Engineer: The target is the NAD(+)-dependent, decarboxylating 6-phosphogluconate dehydrogenase (gndA) of Haloferax volcanii.

Target sequence: MQLGVIGLGRMGRIVVDRVLDAGHEVVAFDLSAEAVAAAADAGAEPADSVADLVDRLGDDKRIWLMVPAGDAVDATLDDLDPHLDGDDVVVDGGNSHFEESVRRAEACSAAYLDCGTSGGPAGAELGFSLMVGGPQWAYDELTPVFDAVATGPDGHGHMGDSGSGHYVKMVHNGVEYALMQAYGEGFELLAEGRYDLDLESVAKTWNNGAVIRSWLLELCEEAFREEGSDLGDVDDHVAGGSTGTWTVQEALEQEVPVPLIYQSLAERFGSRADDRFSRRLANRLRYGFGRHEVARKDD

Starting nanobody, numbered sequentially along the chain: QVQLVETGGGLVQPGGSLRLSCTASGFTFSKYAMNWVRQAPGKGLEWLSLITWVGGSTAYADSVKGRFTISRDNAKNTLYLQMNSLQPDDTAVYFCARLTFKENPYTAYRTDTFDVWGQGTQVTVSS

Predicted structure:
């Protein structure tokens, strides 16, 4: 089938390359002329605008968006919408908040699929896991494209109504935060514990038959292989957290307790601070109760 | 040396019009999407408009839709902003900016950013 792709960063190029390799045709556009030229070298038909991309597509347009979350999605949809009707399908493969995807689905003249995409750069070789929300008929129409982009026939699924794709992806990232924290704590205990262990070997052994095996654990093994069991010069400042924050906000709103996800997000925030007011006050209060010597900053 | 220079600012009465120009040098202008951004006194940066590298697509912030028109002349390496129906709250320093991208090396997600800015031109809308 013929697919329009708008947004040609690394993720968008993976979509283009995999769809082309499956024998489909691609019309590609990006705000970077260099990115469009590179996609054309790979076999895509270049477009020099959204309007040009739409003109090169036939009736019943199928368009995959891989643009930055936020205003870029809305700007792209505003540019597309005059050319769209109810027989067309737009896939939002980006990392938007699910409420924005519901809003966009309601406003869009085409059928709108919110597609949570997991796998990162490894998707080039392995394919992605795709969590798709929106109209069932639109999901079914794009099955040949999802087959090409996903890791396999079970690597994509229709989650439910509009917003459910980005919602399920958001919750997946919340679970990922908790798992990363749990692995981090376990390996820290092993690293600082009473035995001198090869943590690459531990991670490998666990990932070959233990109940806690995972792709995250495979990445732990790789990290210890590359950096050593002490993690070399890897810093303890953990950035990010937006999707984990969204997960916690949703859990609070639905009154669903997610204490491990809450705590993993808090540990990320704590990793960014060295001088905690709460600890300074707790230390001072020990003087008030028991006349303990209070450590001062010059000590 | 990569450079953007804005001209055409000034004092205008409410309801008036101005046309801003931005001249590019030191890079291949026709390969880049270009933007207008403004900063009102005491406020943060506000994105206004974008135009694609051949001029085939444009985008506008809601605050300026229907009043402002972005255009470009690649032969002259020049970006334009036609501003009509100006109001006092359009008073700001106006900048042209070249679009570029950052990419997270682990997730491969990309964000838009501006790597080259002009010095800005003052627009004042006052009766």
């Amino acid at each position: 089938m013929q697919l329009g792709v708008i947004g040609l960063g690394r993720m968008g190029r993976i979509v283009v390359d995999r769809v082309l390799d499956a024998g489909h045709e691609v019309v590609a556009f990006d705000l970077s002329a260099e990115a469009v030229a590179a996609a054309a070298d790979a076999g895509a038909e270049p477009a020099d605008s959204v309007a040009d991309l739409v003109d090169r597509l036939g009736d019943d347009k199928r368009i995959w968006l891989m643009v930055p979350a936020g205003d870029a999605v809305d700007a792209t949809l505003d540019d597309l919408d005059p050319h769209l009707d109810g027989d067309d399908v737009v896939v939002d493969g980006g990392n938007s908040h699910f409420e924005e995807s519901v809003r966009r689905a309601e406003a869009c003249s085409a059928a709108y699929l919110d597609c949570g995409t997991s796998g990162g750069p490894a998707g080039a070789e392995l394919g992605f896991s795709l969590m798709v929300g929106g109209p069932q008929w639109a999901y079914d129409e794009l099955t040949p494209v999802f087959d090409a982009v996903a890791t396999g026939p079970d690597g994509h699924g229709h989650m439910g109504d509009s917003g459910s794709g980005h919602y399920v992806k958001m919750v997946h990232n919340g679970v990922e935060y908790a798992l990363m924290q749990a692995y981090g704590e376990g390996f820290e205990l092993l690293a600082e514990g009473r035995y001198d262990l090869d943590l690459e070997s531990v991670a490998k052994t666990w990932n070959n038959g233990a109940v806690i095996r995972s792709w995250l654990l495979e990445l732990c093994e790789e990290a210890f292989r590359e950096e050593g069991s002490d993690l070399g010069d890897v810093d303890d400042h953990v950035a990010g957290g937006s999707t984990g924050t969204w997960t916690v906000q949703e859990a609070l709103e639905q009154e669903v307790p997610v204490p491990l996800i809450y705590q993993s997000l808090a540990e990320r925030f704590g990793s960014r601070a060295d001088d905690r007011f709460s600890r300074r006050l707790a230390n001072r209060l020990r003087y008030g109760f028991g006349r303990h010597e209070v450590a001062r900053k010059d000590d | 040396q990569v450079q953007l220079v804005e001209t055409g600012g000034g004092l205008v009465q409410p309801g008036g019009s101005l046309r801003l120009s931005c001249t590019a040098s030191g890079f291949t202008f026709s390969k880049y999407a270009m933007n207008w951004v403004r900063q009102a006194p005491g406020k943060g940066l506000e994105w206004l408009s974008l135009i694609t590298w051949v001029g085939g697509s444009t985008a506008y912030a809601d605050s300026v839709k229907g009043r402002f028109t972005i255009s470009r002349d690649n032969a002259k390496n020049t970006l334009y902003l036609q501003m009509n129906s100006l109001q006092p709250d359009d008073t700001a320093v106006y900048f042209c900016a070249r679009l570029t991208f950052k990419e997270n090396p682990y997730t491969a997600y990309r964000t838009d950013t501006f790597d080259v800015w002009g010095q800005g031109t003052q627009v004042t809308v006052s009766s």

Analyst: Every structure and outcome here is a computed prediction, with no experimental confirmation.

Engineer: Is E103D, in the nanobody's CDR3, likely to harm binding?

Analyst: Yes, it is predicted to be very harmful. Glu103 forms a salt bridge with target Arg10 and hydrogen-bonds to its backbone. Aspartate keeps the charge but may be too short to reach, though the mutant cannot be placed reliably enough to tell. The starting design remains the reference.

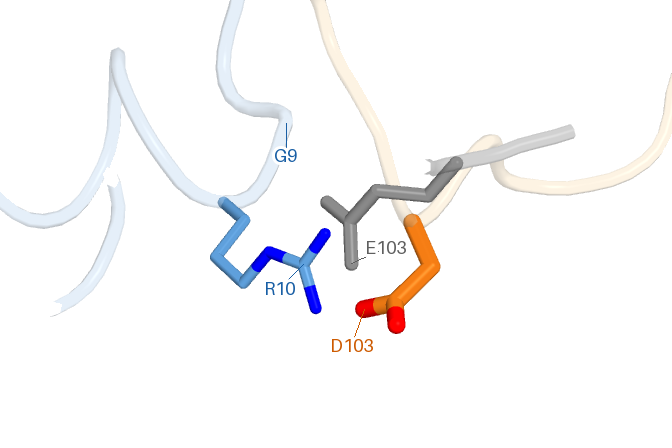
E103D is shown with target Gly9 and Arg10, with the old side chain gray, the new one orange and target residues blue. The close-ups each come from a single predicted structure, whose polar contacts are dashed; the text counts only contacts that most of the models share.

Engineer: Is the CDR3 mutant D112Y an improvement or a regression?

Analyst: A large improvement in predicted binding. Asp112 only grazes target Pro68 and Ala72, whereas tyrosine rests against both and against Leu31. An aromatic ring plausibly suits this nonpolar patch better than a carboxylate. The gain comes despite two lost hydrogen bonds, from binder Glu103 and Tyr109 to the target backbone at Arg10 and Thr117. This mutant becomes the reference.

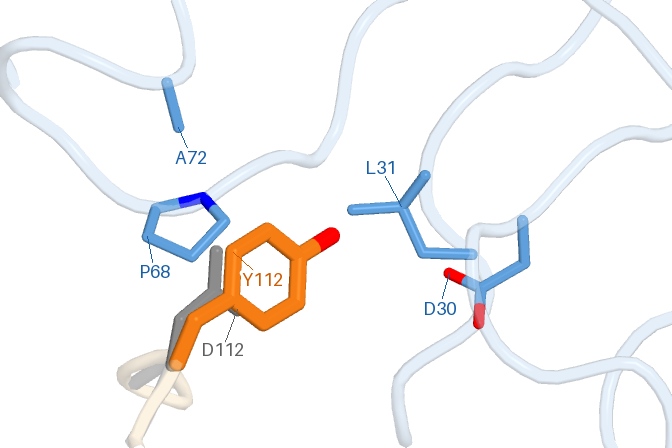
D112Y is shown with target Asp30, Leu31, Pro68 and Ala72.

Engineer: Does K31V, in CDR1, bring about stronger binding?

Analyst: No, predicted binding about matches the reference. Valine sits more closely against target Ala33 than lysine does. Elsewhere, binder Tyr106 gains a hydrogen bond to target Glu176, while binder Lys65 loses its salt bridge to target Asp78. Such changes may cancel out, and Lys31 stays.

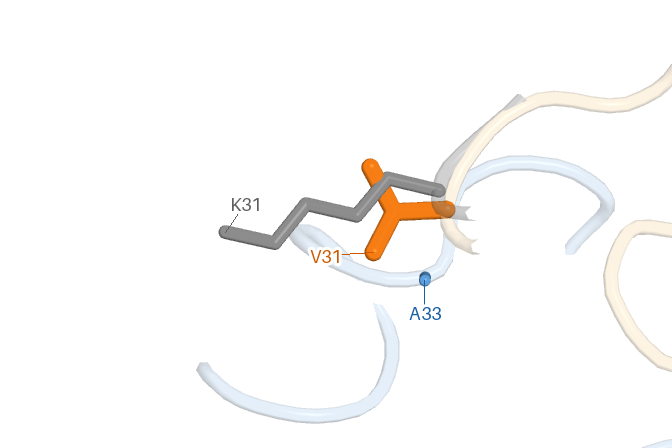
K31V is shown with target Ala33.

Engineer: Would A33Y, also in CDR1, be expected to raise or lower binding?

Analyst: Lower it, most likely by a lot. Binder Ala33 just brushes target Leu31, and with tyrosine there is no dependable bound arrangement. The ring may not fit, but there are no new contacts to check that against. Alanine is kept.

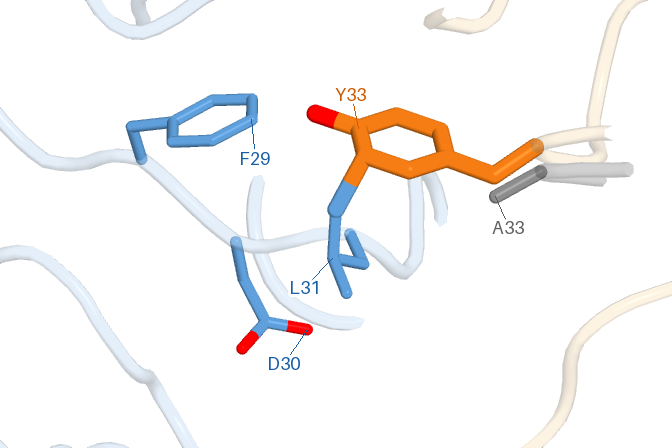
A33Y is shown with target Phe29, Asp30 and Leu31.

Engineer: Might the CDR2 mutant A59H bind more poorly?

Analyst: No, it is expected to bind better. Alanine scarcely reaches target Ala75, while histidine lies against it and hydrogen-bonds to Asp79, a helical turn away. A longer side chain offering both a ring and a polar group seems to suit this helix. Binder Ser57 loses its hydrogen bond to the backbone of target Val50, but A59H joins the reference.

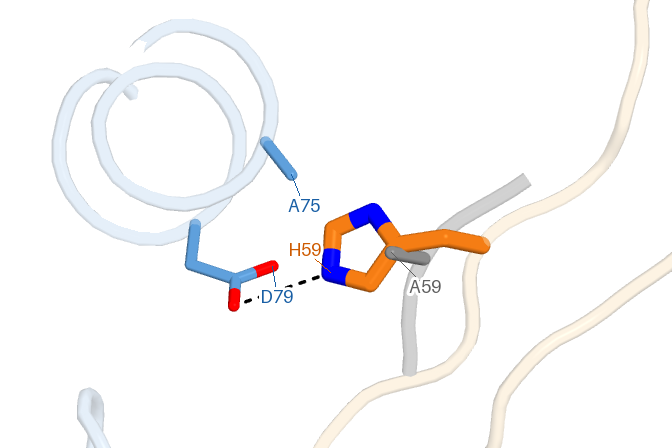
A59H is shown with target Ala75 and Asp79.

Engineer: True or false: the CDR2 mutant T52S binds less tightly than the reference.

Analyst: False; modelled binding is roughly equal. Thr52 presses on target Leu31, whereas serine, lacking the methyl group, only skims Phe29, Leu31 and Asp48. Binder Ala33 and Leu50 pick up contact with target Leu31, which may compensate. Thr52 stays.

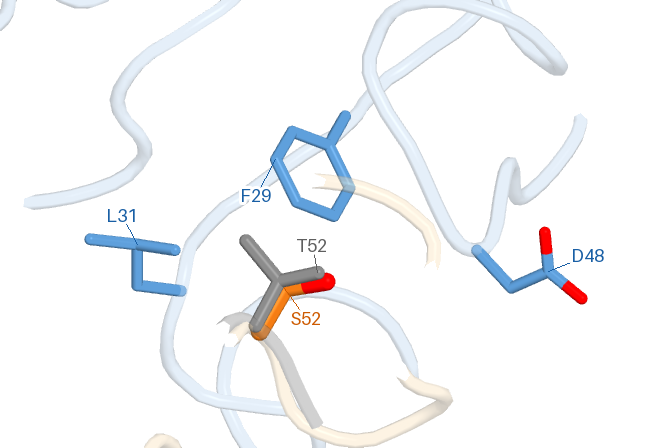
T52S is shown with target Phe29, Leu31 and Asp48.

Engineer: Is Y109W, in CDR3, likely to be harmful?

Analyst: Yes, weaker binding is predicted. Both rings nestle against target Met11, Met66, Gly94 and Asn95, but only tyrosine hydrogen-bonds to the backbone of Gly93. That suggests its hydroxyl supplies something a larger ring cannot replace. Tyr109 is retained.

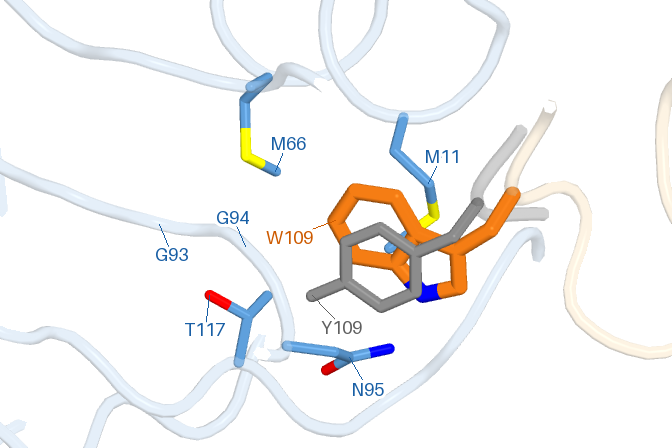
Y109W is shown with target Met11, Met66, Gly93, Gly94 and Asn95.

Engineer: Back in CDR2, is T52K an improvement or a regression?

Analyst: A large regression in computed binding. Lysine keeps threonine's contact with target Leu31, adds Phe29 and forms a salt bridge with Asp79. However, binder Ser57 loses its hydrogen bond to that same aspartate, and binder Tyr109 loses its hold on target Met66 and Gly93. Since serine is tolerated here, the long, charged side chain may be unsettling interactions worth more than its salt bridge. The reference stands.

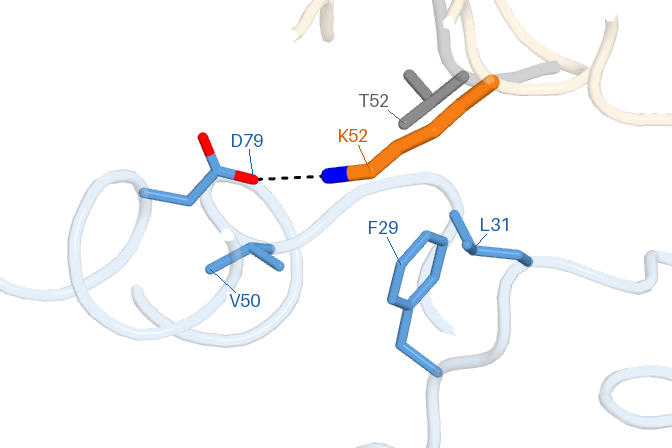
T52K is shown with target Phe29, Leu31, Val50 and Asp79.

Engineer: Do V54A in CDR2 and L99W in CDR3 together strengthen binding?

Analyst: No, predicted binding weakens. Alanine keeps valine's contact with target Asp48, and tryptophan keeps leucine's with target Leu31 while adding Ser32. Elsewhere, binder Glu103 loses its salt bridge to target Arg10, and binder Ser57 its hydrogen bond to target Asp79. The bulky ring might shift the loops, but neither mutation is tested alone, so neither can take the blame. Both are dropped.

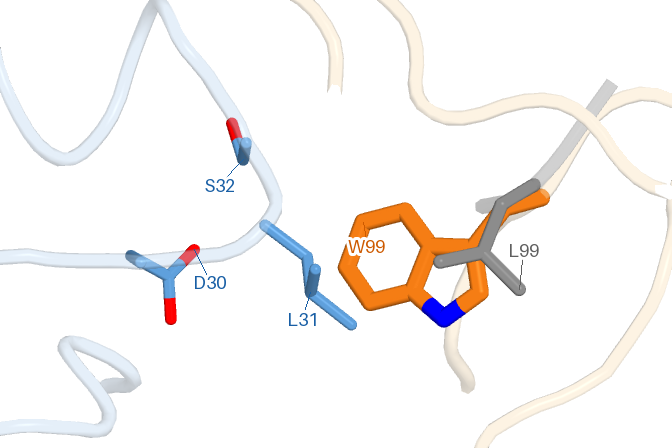
L99W is shown with target Asp30, Leu31 and Ser32.

Engineer: Would R110N, in CDR3, raise or lower binding relative to the reference?

Analyst: It is expected to lower it sharply. Both side chains touch target Gly9, but the shorter, neutral asparagine cannot make arginine's salt bridge with target Asp30. That charge pair is probably important, although binder Tyr109 also loses its hydrogen bond to target Gly93, and binder Tyr112 its contact with target Leu31. Arg110 stays.

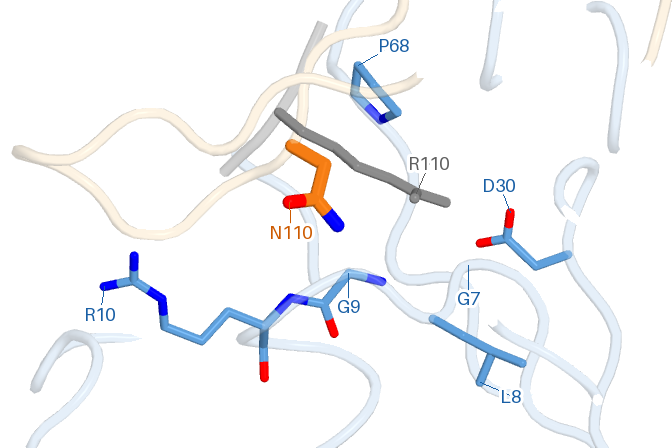
R110N is shown with target Gly9, Arg10, Asp30 and Pro68.

Engineer: Might a mutant with V54S in CDR2 and A108G in CDR3 bind more poorly?

Analyst: No, better binding is predicted. Where valine simply leans on target Asp48, serine hydrogen-bonds to its backbone. Glycine gives up most of alanine's contact with target Arg10, Met11 and Pro121, and binder Trp53 gains contact with target Ser32. The new hydrogen bond, a more flexible CDR3, or both could be responsible. The two mutations enter the reference together.

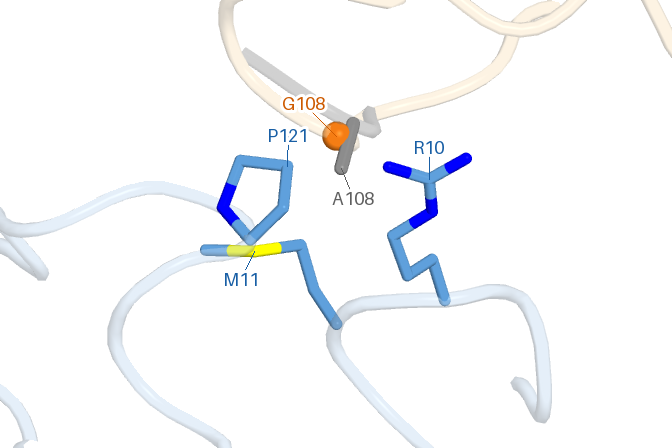
A108G is shown with target Arg10, Met11 and Pro121.

Engineer: True or false: combining W53R in CDR2 with E103Q in CDR3 makes binding less tight.

Analyst: True, far less tight in the prediction. Trp53 lies against target Phe29, Leu31, Ser32, Ala33 and Asp48 and hydrogen-bonds to the backbone of Asp30, while binder Glu103 pairs with target Arg10. The mutant lacks both the broad ring and the negative charge, and its placement on the target is uncertain. Either loss could matter, and neither mutation is kept.

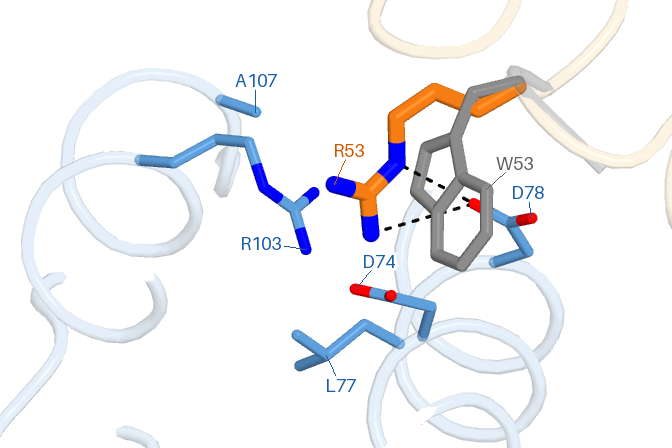
W53R is shown with the old binder laid onto the new pose, alongside target Asp74, Leu77, Asp78, Arg103 and Ala107.

Engineer: Is T107Y, in CDR3, likely to hurt binding?

Analyst: Yes, it is predicted to hurt. Threonine makes only glancing contact with target Met11, Gly120 and Pro121. Tyrosine also reaches Asn173, Glu176 and Tyr177, but settles against none of them. Binder Glu103 and Tyr106 gain hydrogen bonds while Tyr109 loses its bond to target Gly93, so the contacts do not clearly explain the decline. Thr107 remains.

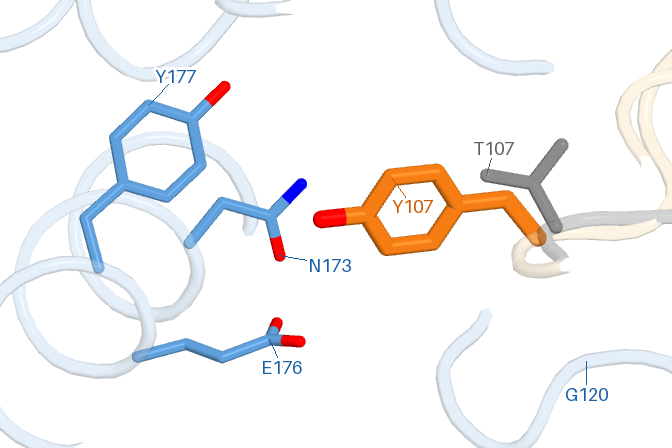
T107Y is shown with target Gly120, Asn173, Glu176 and Tyr177.

Engineer: Is the CDR3 mutant Y112I an improvement or a regression?

Analyst: A slight improvement in predicted binding. Tyrosine covers target Leu31, Pro68 and Ala72, while isoleucine sits only on Pro68, which binder Phe101 now meets too. As both residues rank above aspartate, nonpolar contact near that proline may matter more than an aromatic ring. This mutant becomes the reference.

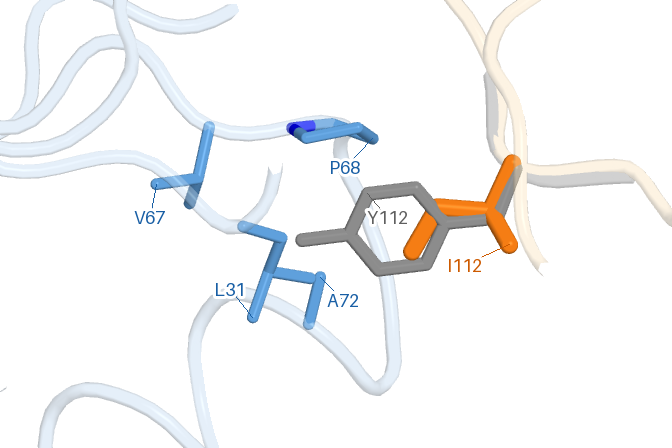
Y112I is shown with target Leu31, Val67, Pro68 and Ala72.

Engineer: Which design ranks best overall?

Analyst: The one carrying V54S, A59H, A108G and D112I relative to the start. It is predicted to bind far better than the starting nanobody, and its interface is modelled with confidence.

Its sequence is: QVQLVETGGGLVQPGGSLRLSCTASGFTFSKYAMNWVRQAPGKGLEWLSLITWSGGSTHYADSVKGRFTISRDNAKNTLYLQMNSLQPDDTAVYFCARLTFKENPYTGYRTITFDVWGQGTQVTVSS

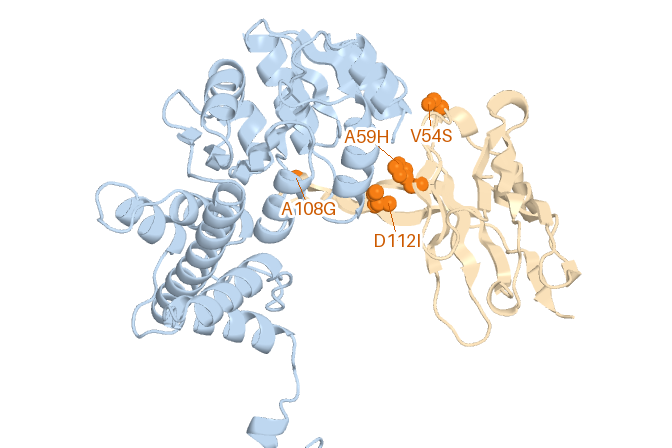
The whole final complex is shown with the target pale blue, the binder pale orange and the side chains that differ from the start as orange spheres.

Engineer: What does this target want from a binder?

Analyst: The predictions favor nonpolar cover for target Leu31, supplied by binder Thr52, Trp53, Leu99 and Phe101, and a hydrophobic side chain at binder position 112 against target Pro68. They also favor long charged side chains in CDR3, with Arg110 facing target Asp30 and Glu103 facing target Arg10. At binder position 109 they prefer tyrosine, which fits against target Met11 and Met66 and hydrogen-bonds to the backbone. In CDR2 they favor His59 alongside Ser57, both bonding to target Asp79, and a small residue at position 52. Binder Ser54 and Gly108 are supported only as a pair.

They argue against shortening the binder's salt-bridging residues, and against tyrosine at binder position 33 or 107, lysine at 52, tryptophan at 109 and aspartate at 112. V54A with L99W, and W53R with E103Q, are disfavored as combinations. Across these mutants, the predictions favor added bulk at positions 59 and 112, where the original side chain falls just short of the target, and disfavor it at the other positions where it is tried.